# An antibody Fv against a cupin-family mannose-6-phosphate isomerase

The surface this antibody covers combines short strands, dotted with small polar and acidic side chains, with glycine-rich loops that expose their backbone. It belongs to a cupin-superfamily mannose-6-phosphate isomerase from Thiohalomonas denitrificans, possibly a single domain of that protein. Every structure and binding effect described here is computed, and however reasonable they look, none has been measured.

Target: MRTYTIMPENGFHVLGKSDRSEAATMVLEAGETTGGADNRHSGSDQWLYVLQGSGEATVGDASVGLTPGMLLLIEAGETHQVSASPDGPLQTLNFYAPPAY

Starting Fv: VH: EVQLQESGPSLVKPSQTLSLTCSVTGDSISSYSWSWIRKFPGNKLEYMGYIAVLGWTIYHPSLKSRISITRDTSKNQYYLQLNSVTTEDTATYYCARNRLRYWGQGTSVTVSS VL: DIVLTQSPATLSVTPGDSVSLSCRASQSISSSLHWYQQKSHESPRLLIKYASELASGIPSRFSGSGSGTDFTLSINSVETEDFGMYFCQQDYGSYRTFGGGTKLEIK

Structure prediction before any mutation:
């Protein structure tokens, strides 16, 4: 059994992983945009949970507004991009199945 | 299939406000983010800004003091307002869905006295 | 502010030639680079998204490559309908920008 305290810091930080899954935090500064190294994870699903802040996710050609408490599934191979609103940072907790990093 | 159509004046006098409407069919505008782009004489494109799904906006820094992008989800329309225009604002104006796969036909606007 | 520099400004070719168009970013933008074609009196048309993904309905003679700062659009065996302007566009930064364009014209 392993436990982790969620202390989001700017940027992408892996919290821990097993052979089957991986957990990470991602904090985007106001107006910052990211979508991973190549804007997709060809072998992993990504679950993105919004801890604080607001933003927008684009997956393929579709967009959704991000607000605290939302859980978004990005399936393996889907292109994606995540942006923080201009009003403040976006803090997310992410799970990859299997590990992506 | 989503379709976008720009509408508004083709001639605006200097110092006035340019107001354009983009009418969208085939999608709900509340489900996407929406952009305004313009093409100057000389074939240069400028990304003017967009309105996000949650309603916040991002504008080109050079326009930030005089641009406004708004929407009316009940009419499935979004709008460009550009204040204090000069002849340098003469361009073809396009509305587009964010990711720029779908564009309107463009509307030519001349700023002249 | 992310500047996209396209080269050459003009490329004159004969139909059947194969060509490559360059787009260079002032900083790394990962793969957040998209290519558009615009013919006279038409709206821009998306060709390539995310540097290398061919957009729906675009002929396979178009292809894209690159990541980071250097990107290329290739047209294998140019056809007469391919003449026009080509633009790159990035959406990595806080706001989106276009390159200055490359005009593909008949020799």
């Amino acid at each position: 059994m392993r436990t982790y305290t969620i202390m989001p810091e700017n940027g992408f930080h892996v919290l821990g992983k097993s052979d089957r899954s991986e957990a990470a935090t991602m904090v985007l500064e106001a107006g910052e945009t990211t979508g991973g190294a190549d804007n997709r994870h060809s072998g992993s699903d990504q679950w993105l949970y919004v801890l604080q802040g607001s933003g927008e996710a684009t997956v393929g050609d579709a967009s959704v507004g991000l607000t605290p408490g939302m859980l978004l599934l990005i399936e393996a191979g889907e292109t994606h991009q995540v942006s923080a609103s201009p009003d403040g940072p976006l803090q997310t907790l992410n799970f990859y199945a299997p590990p992506a990093y | 299939e989503v379709q976008l159509q720009e509408s508004g004046p083709s001639l605006v006098k200097p110092s006035q406000t340019l107001s354009l409407t983009c009418s969208v069919t085939g999608d709900s505008i509340s489900s996407y983010s929406w952009s305004w782009i313009r093409k100057f004489p000389g074939n240069k494109l400028e990304y003017m800004g967009y309105i996000a799904v949650l309603g916040w906006t991002i504008y080109h820094p050079s326009l930030k003091s005089r641009i406004s992008i708004t929407r009316d989800t009940s009419k499935n329309q979004y709008y460009l307002q550009l204040n204090s225009v000069t002849t340098e604002d003469t361009a073809t104006y396009y509305c587009a869905r964010n990711r720029l796969r779908y564009w309107g036909q463009g509307t030519s606007v001349t700023v002249s006295s | 502010d992310i500047v996209l520099t396209q080269s050459p400004a003009t490329l004159s070719v004969t139909p059947g030639d194969s060509v490559s168009l360059s787009c260079r970013a002032s900083q790394s933008i990962s793969s957040s680079l998209h290519w558009y074609q615009q013919k006279s009196h038409e709206s821009p048309r998306l060709l390539i998204k995310y540097a290398s993904e061919l957009a729906s309905g675009i002929p396979s003679r178009f292809s894209g490559s690159g990541s980071g700062t250097d990107f290329t659009l290739s047209i294998n065996s140019v056809e007469t309908e391919d003449f026009g302007m080509y633009f790159c566009q990035q959406d990595y930064g806080s706001y989106r920008t276009f390159g200055g364009g490359t005009k593909l014209e008949i020799k």

H: and L: mark the antibody's heavy and light chains, each numbered sequentially, and unprefixed residues belong to the target. Each step mutates the working design, the best so far, and is compared with it.

## The strands and the P86 loop

Step 1 is H:N98S + L:A55M + L:D91S. H:N98 grazes E56, L:A55 has no steady contact, and L:D91 hydrogen-bonds to Q81 through both backbone and side chain. The result is a large predicted loss, with no reliable pose. Shortening L:D91 may remove a bond this starting pose needs, though the other mutations could be responsible.

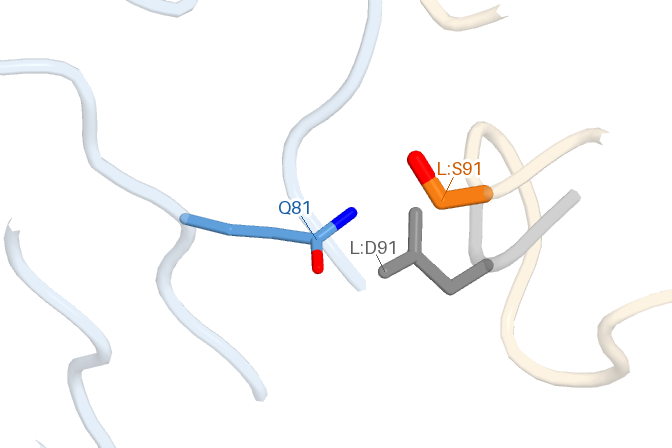
L:D91S beside Q81, with the old side chain gray, the new one orange and target residues blue. Only one of the repeated predictions is pictured each time, with dashes for its possible hydrogen bonds; the text counts only contacts that most of the models share.

Step 2, H:Y32T, replaces a CDR-H1 tyrosine that packs on A62. The variant is a better predicted binder and becomes the working design. The threonine hydrogen-bonds to S63, while H:V53 stops packing there. A small hydroxyl-bearing side chain seems to suit this exposed serine better than a bulky ring does.

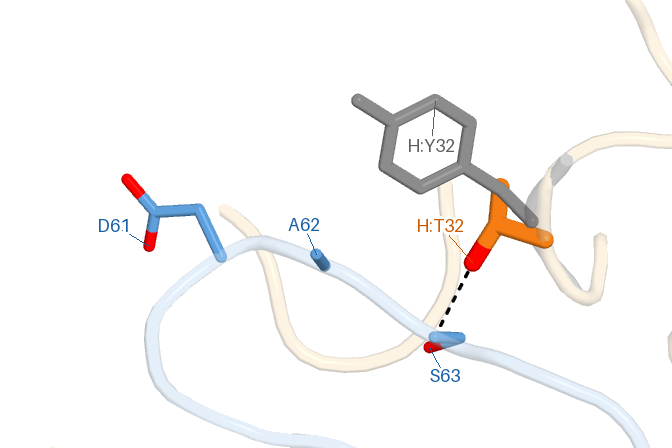
H:Y32T with D61, A62 and S63.

Step 3 combines H:T57S + H:I58L + L:S94N. H:T57 brushes P86, H:I58 packs on it, and L:S94 bonds to the G31 backbone. A predicted gain follows, and all three carry forward. The pose shifts: H:L58 covers G31 and P86, L:N94 bonds to the T33 backbone, and H:S57 remains marginal. H:V53 returns to S63, and H:N98 and H:R99 reach the backbones of D61 and G60. Bonds from H:R99 to Q81 and from L:S30 to G36 and A37 disappear. The benefit may lie in this overall reseating.

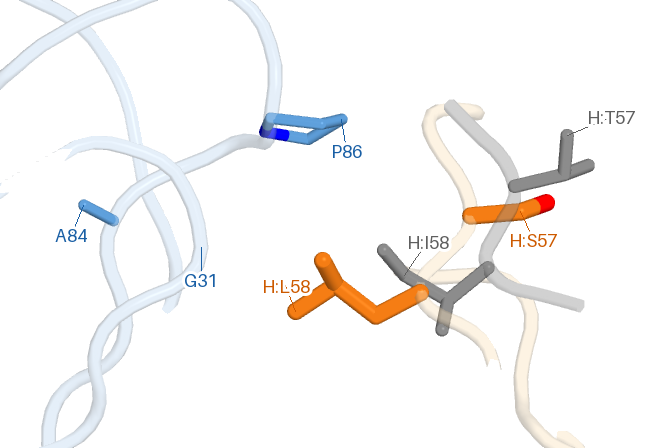
H:I58L and H:T57S with G31, A84 and P86.

In step 4, H:S31Y + H:L58P + L:K49Q alters a serine grazing S63, the leucine on G31 and P86, and a framework lysine salt-bridged to D61. This is a much poorer predicted binder. H:Y31 adds little, H:P58 and L:Q49 have no steady contacts, and L:D91 loses its backbone bond to A37, although L:N94 gains a bond to T33. Surrendering both nonpolar packing and a charge pair probably explains the loss.

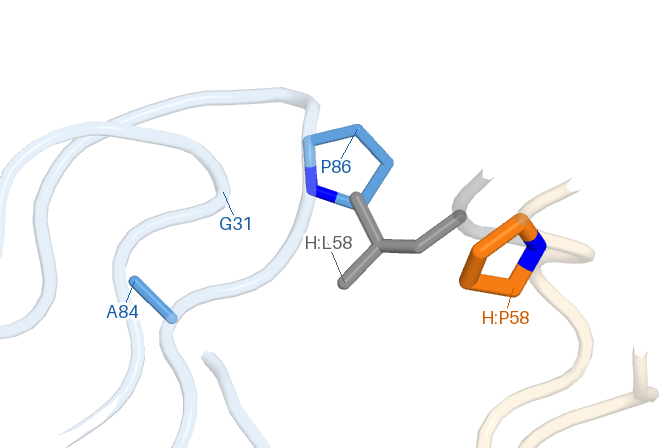
H:L58P with G31, A84 and P86.

## CDR-H3 and the D61 turn

Step 5 tries H:N98R + L:S30N + L:K49R. H:N98 bonds to S63 and the D61 backbone, L:S30 bonds to D38, and L:K49 pairs with D61. The outcome is a predicted loss. L:R49 preserves its salt bridge and H:R98 forms one with E56, but the asparagine's bonds vanish and L:N30 only skims D38. The new charge pair apparently cannot repay those short hydrogen bonds.

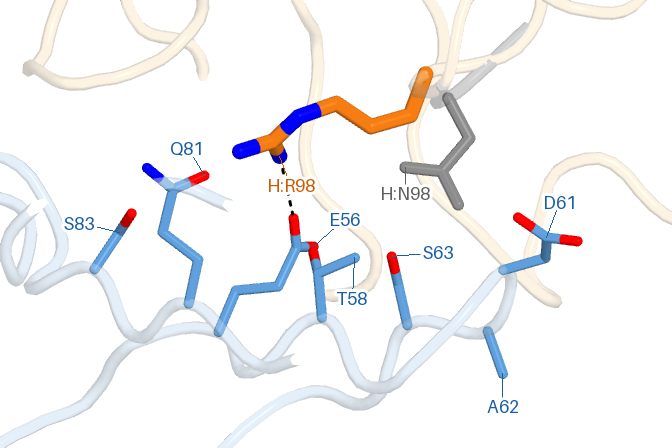
H:N98R with E56, D61, S63 and neighboring target residues.

Step 6 is H:A52K + H:R99L + L:S30G. H:A52 grazes E56, H:R99 lies on T58 and bonds to the G60 backbone, and L:S30 bonds to D38. The predicted loss is large. H:K52 packs on E56 and bonds to S83, and H:L99 rests on D61, but neither leucine nor glycine can replace the side-chain bonds removed. Despite added contacts from H:V53 and L:N94, H:L58 leaves G31 and P86 and H:N98 releases D61, suggesting a displaced heavy chain.

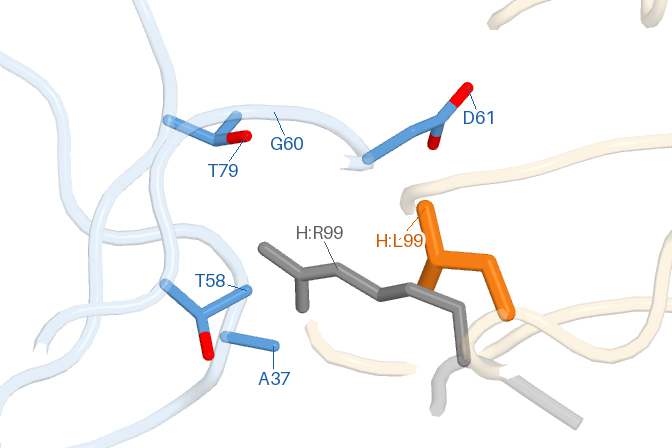
H:R99L with T58, G60, D61 and nearby A37 and T79.

## The G31–R40 loop and CDR-H2

Step 7, L:Y92N, changes a CDR-L3 tyrosine lying on G35 and G36. Predicted binding is about the same, so the tyrosine stays. The asparagine packs on G36 and bonds to its backbone, plausibly an even exchange for the ring's broader cover.

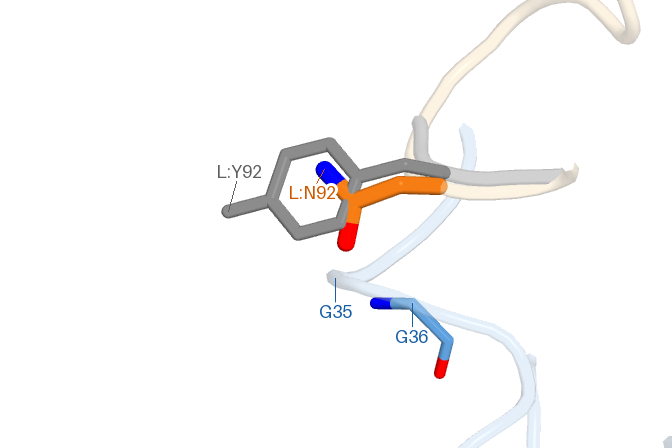
L:Y92N against G35 and G36.

Step 8 brings H:W56I + L:S31G + L:Y50R. H:W56 spans G55, E56, S85 and P86; L:S31 packs on D38 and bonds to it through its backbone; L:Y50 covers A37, D38 and T79 and bonds to T79. The variant is a far poorer predicted binder and finds no dependable pose. Isoleucine probably cannot match the tryptophan's broad face, and arginine may be unwelcome near R40, but neither effect is isolated.

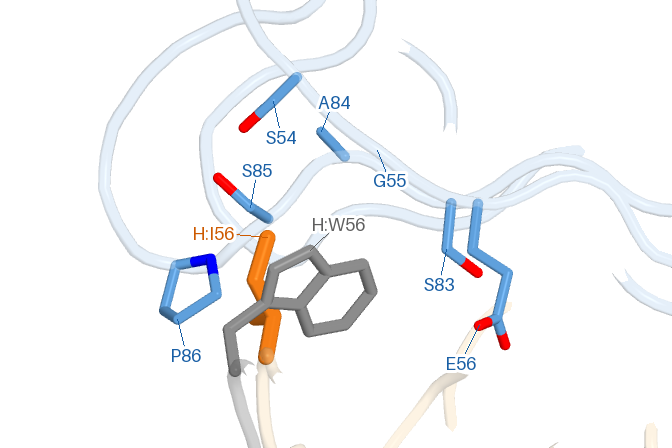
H:W56I laid onto the working design's pose, with G55, E56, S85 and P86 among the target residues drawn.

Step 9 makes L:S31R + L:S32N + L:G93S. Both serines bond to D38, L:S32 also engages G36 and A37, and L:G93 pairs backbone to backbone with G35. A predicted loss results. L:R31 packs on A37 with its charge close to R40, L:N32 holds G36 and A37 but not D38, and L:S93 merely brushes T33. A few contacts form elsewhere, but L:Y50 loses D38 and its T79 bond, and H:L58 loses P86. Crowding and charge repulsion are likely causes.

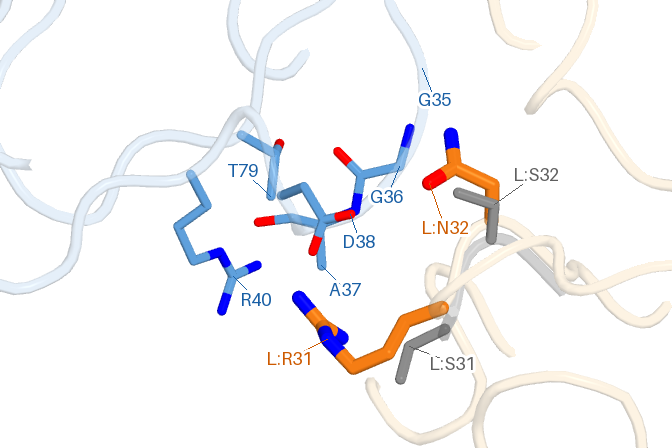
L:S32N and L:S31R with G35 through D38, R40 and T79.

Step 10, H:W56L + H:R101K + L:N94M, replaces the tryptophan over G55 and P86, an arginine without steady contacts, and the asparagine bonded to the T33 backbone. It brings a large predicted loss, and no pose is trustworthy. An aliphatic substitute for H:W56 is again suspect, although methionine also forfeits the asparagine's bond.

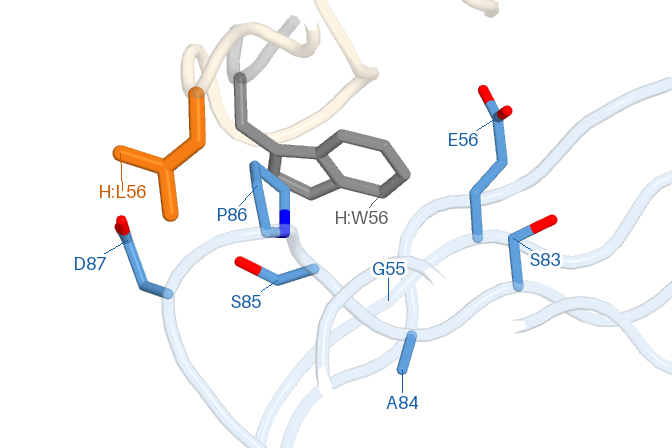
H:W56L with G55, E56 and S83 through D87.

Step 11 is H:A52H + L:Y92T + L:N94Q. H:A52 sits at the edge of E56, L:Y92 covers G35 and G36, and L:N94 bonds to T33. This too is a much poorer predicted binder, without a settled pose. Since step 7 tolerates losing the tyrosine ring, crowding by histidine or a mismatch in glutamine's reach seems more likely, though threonine is not cleared.

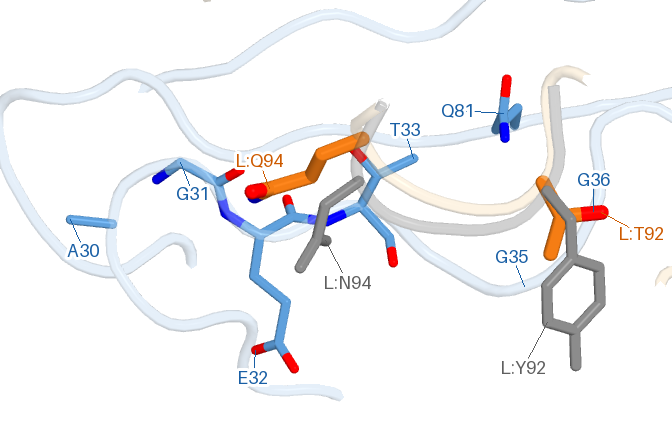
L:N94Q and L:Y92T laid onto the working design's pose, with A30 through T33, G35, G36 and Q81.

Step 12 combines H:A52H + H:N98V + L:G93Q, changing the alanine beside E56, the asparagine bonded to D61 and S63, and the glycine paired with G35. The predicted loss is large, and placement is again uncertain. Every variant enlarging H:A52 fares badly, suggesting limited room, but valine also removes polar bonds and glutamine may strain the glycine's loop.

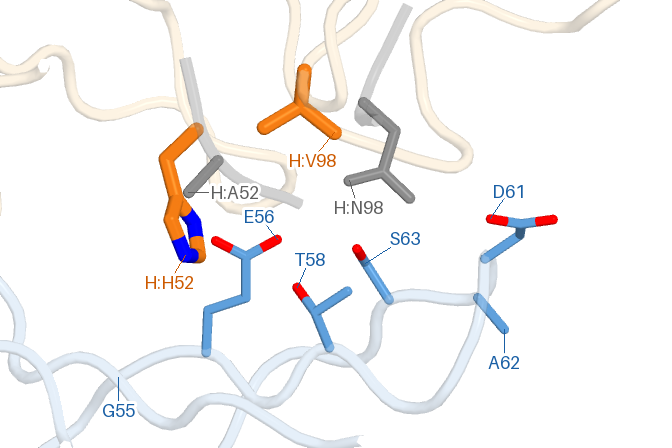
H:N98V and H:A52H with G55, E56, T58 and D61 through S63.

## Around D38, D61 and E56

Step 13 tries H:S57A + L:S30E + L:Y50G. H:S57 brushes P86, L:S30 bonds to D38, and L:Y50 covers A37, D38 and T79. There is no clear predicted change, and the working design stands. H:A57 still brushes P86, L:E30 and L:G50 contribute little, and L:S31 and L:S32 lose contacts with D38, which now lies near the like-charged L:D91. However, H:R99 packs on A37 and salt-bridges to D38, perhaps compensating.

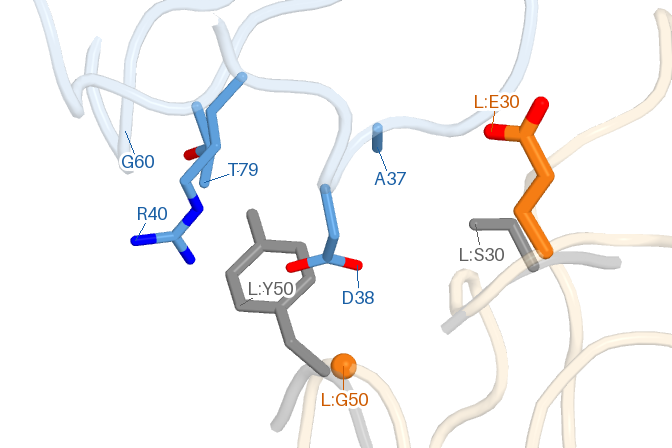
L:Y50G and L:S30E with A37, D38, R40, G60 and T79.

Step 14 is H:Y50F + H:R101Y + L:D91E. H:Y50 grazes E56 and S83, H:R101 has no steady partner, and L:D91 packs on A37 and bonds through its backbone to A37 and Q81. The variant is a better predicted binder, and all three mutations are kept. H:F50 still grazes E56 and L:E91 retains the aspartate's contacts. H:Y101 now packs on D61, and H:R99 gains a salt bridge there. Fuller engagement of D61 is the likeliest explanation, though no single mutation can be credited.

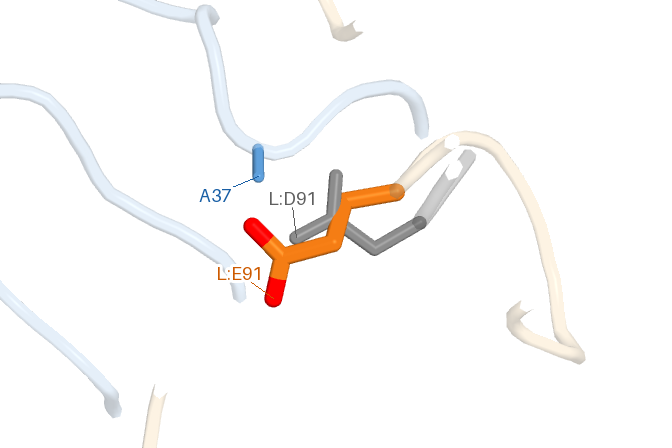
L:D91E beside A37.

Step 15, H:S33G + H:L54I + H:L58M, changes a serine grazing E56 and S63, a leucine on G65, and the leucine on G31 and P86. It gives a large predicted loss. H:G33 and H:I54 make only glancing contacts, and H:M58 keeps G31 but misses P86. L:N94 gains a bond to G31 while L:G93 loses G35. Side-chain shape evidently matters here, since similarly nonpolar replacements appear to fit less well.

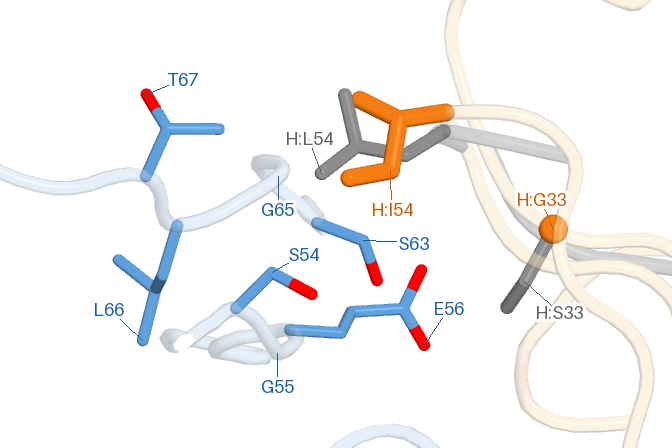
H:L54I and H:S33G with S54 through E56, S63 and G65 through T67.

## What the target asks of a binder

The best design is that of step 14, carrying H:Y32T + H:Y50F + H:T57S + H:I58L + H:R101Y + L:D91E + L:S94N. It is a far better predicted binder than the start, with a confidently modelled interface.

Final Fv: VH: EVQLQESGPSLVKPSQTLSLTCSVTGDSISSTSWSWIRKFPGNKLEYMGFIAVLGWSLYHPSLKSRISITRDTSKNQYYLQLNSVTTEDTATYYCARNRLYYWGQGTSVTVSS VL: DIVLTQSPATLSVTPGDSVSLSCRASQSISSSLHWYQQKSHESPRLLIKYASELASGIPSRFSGSGSGTDFTLSINSVETEDFGMYFCQQEYGNYRTFGGGTKLEIK

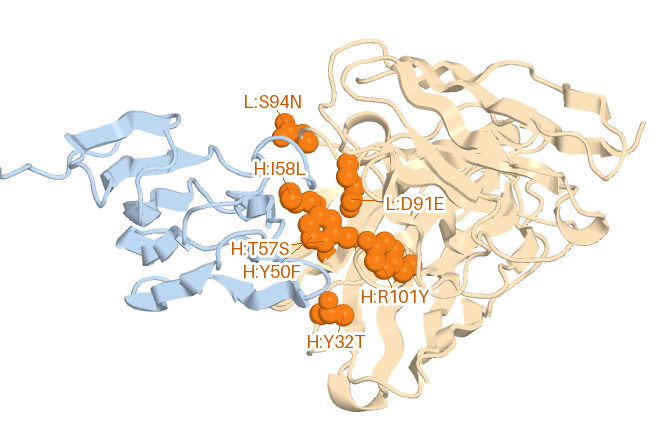
The final complex, with the target pale blue, the binder pale orange and side chains that differ from the start as orange spheres.

The predictions favor nonpolar cover from CDR-H2: H:W56 across G55, E56, S85 and P86, leucines at H:54 and H:58, and H:V53 on S63 with its backbone bonded to E56. Around the D61 turn they favor asparagine at H:98 bonding to S63, arginine at H:99 pairing with D61, and tyrosine at H:101 packing against it. Threonine is preferred to tyrosine at H:32, although its S63 bond is not among the final contacts.

Along the target's glycine-rich loop, the preference is for small hydrogen-bonding residues: serines at L:30 to L:32 around D38, glycine at L:93 against G35, and asparagine at L:94 reaching T33. L:E91 holds A37 and Q81 through its backbone, and L:E53 pairs with R40. The rings at L:50 and L:92 provide packing but appear replaceable.

The changes to avoid, all inferred from combined mutations, are shrinking H:W56, enlarging H:A52 or L:G93, reshaping the CDR-H2 leucines, stripping the polar groups from H:N98 or H:R99, and placing positive charge beside R40.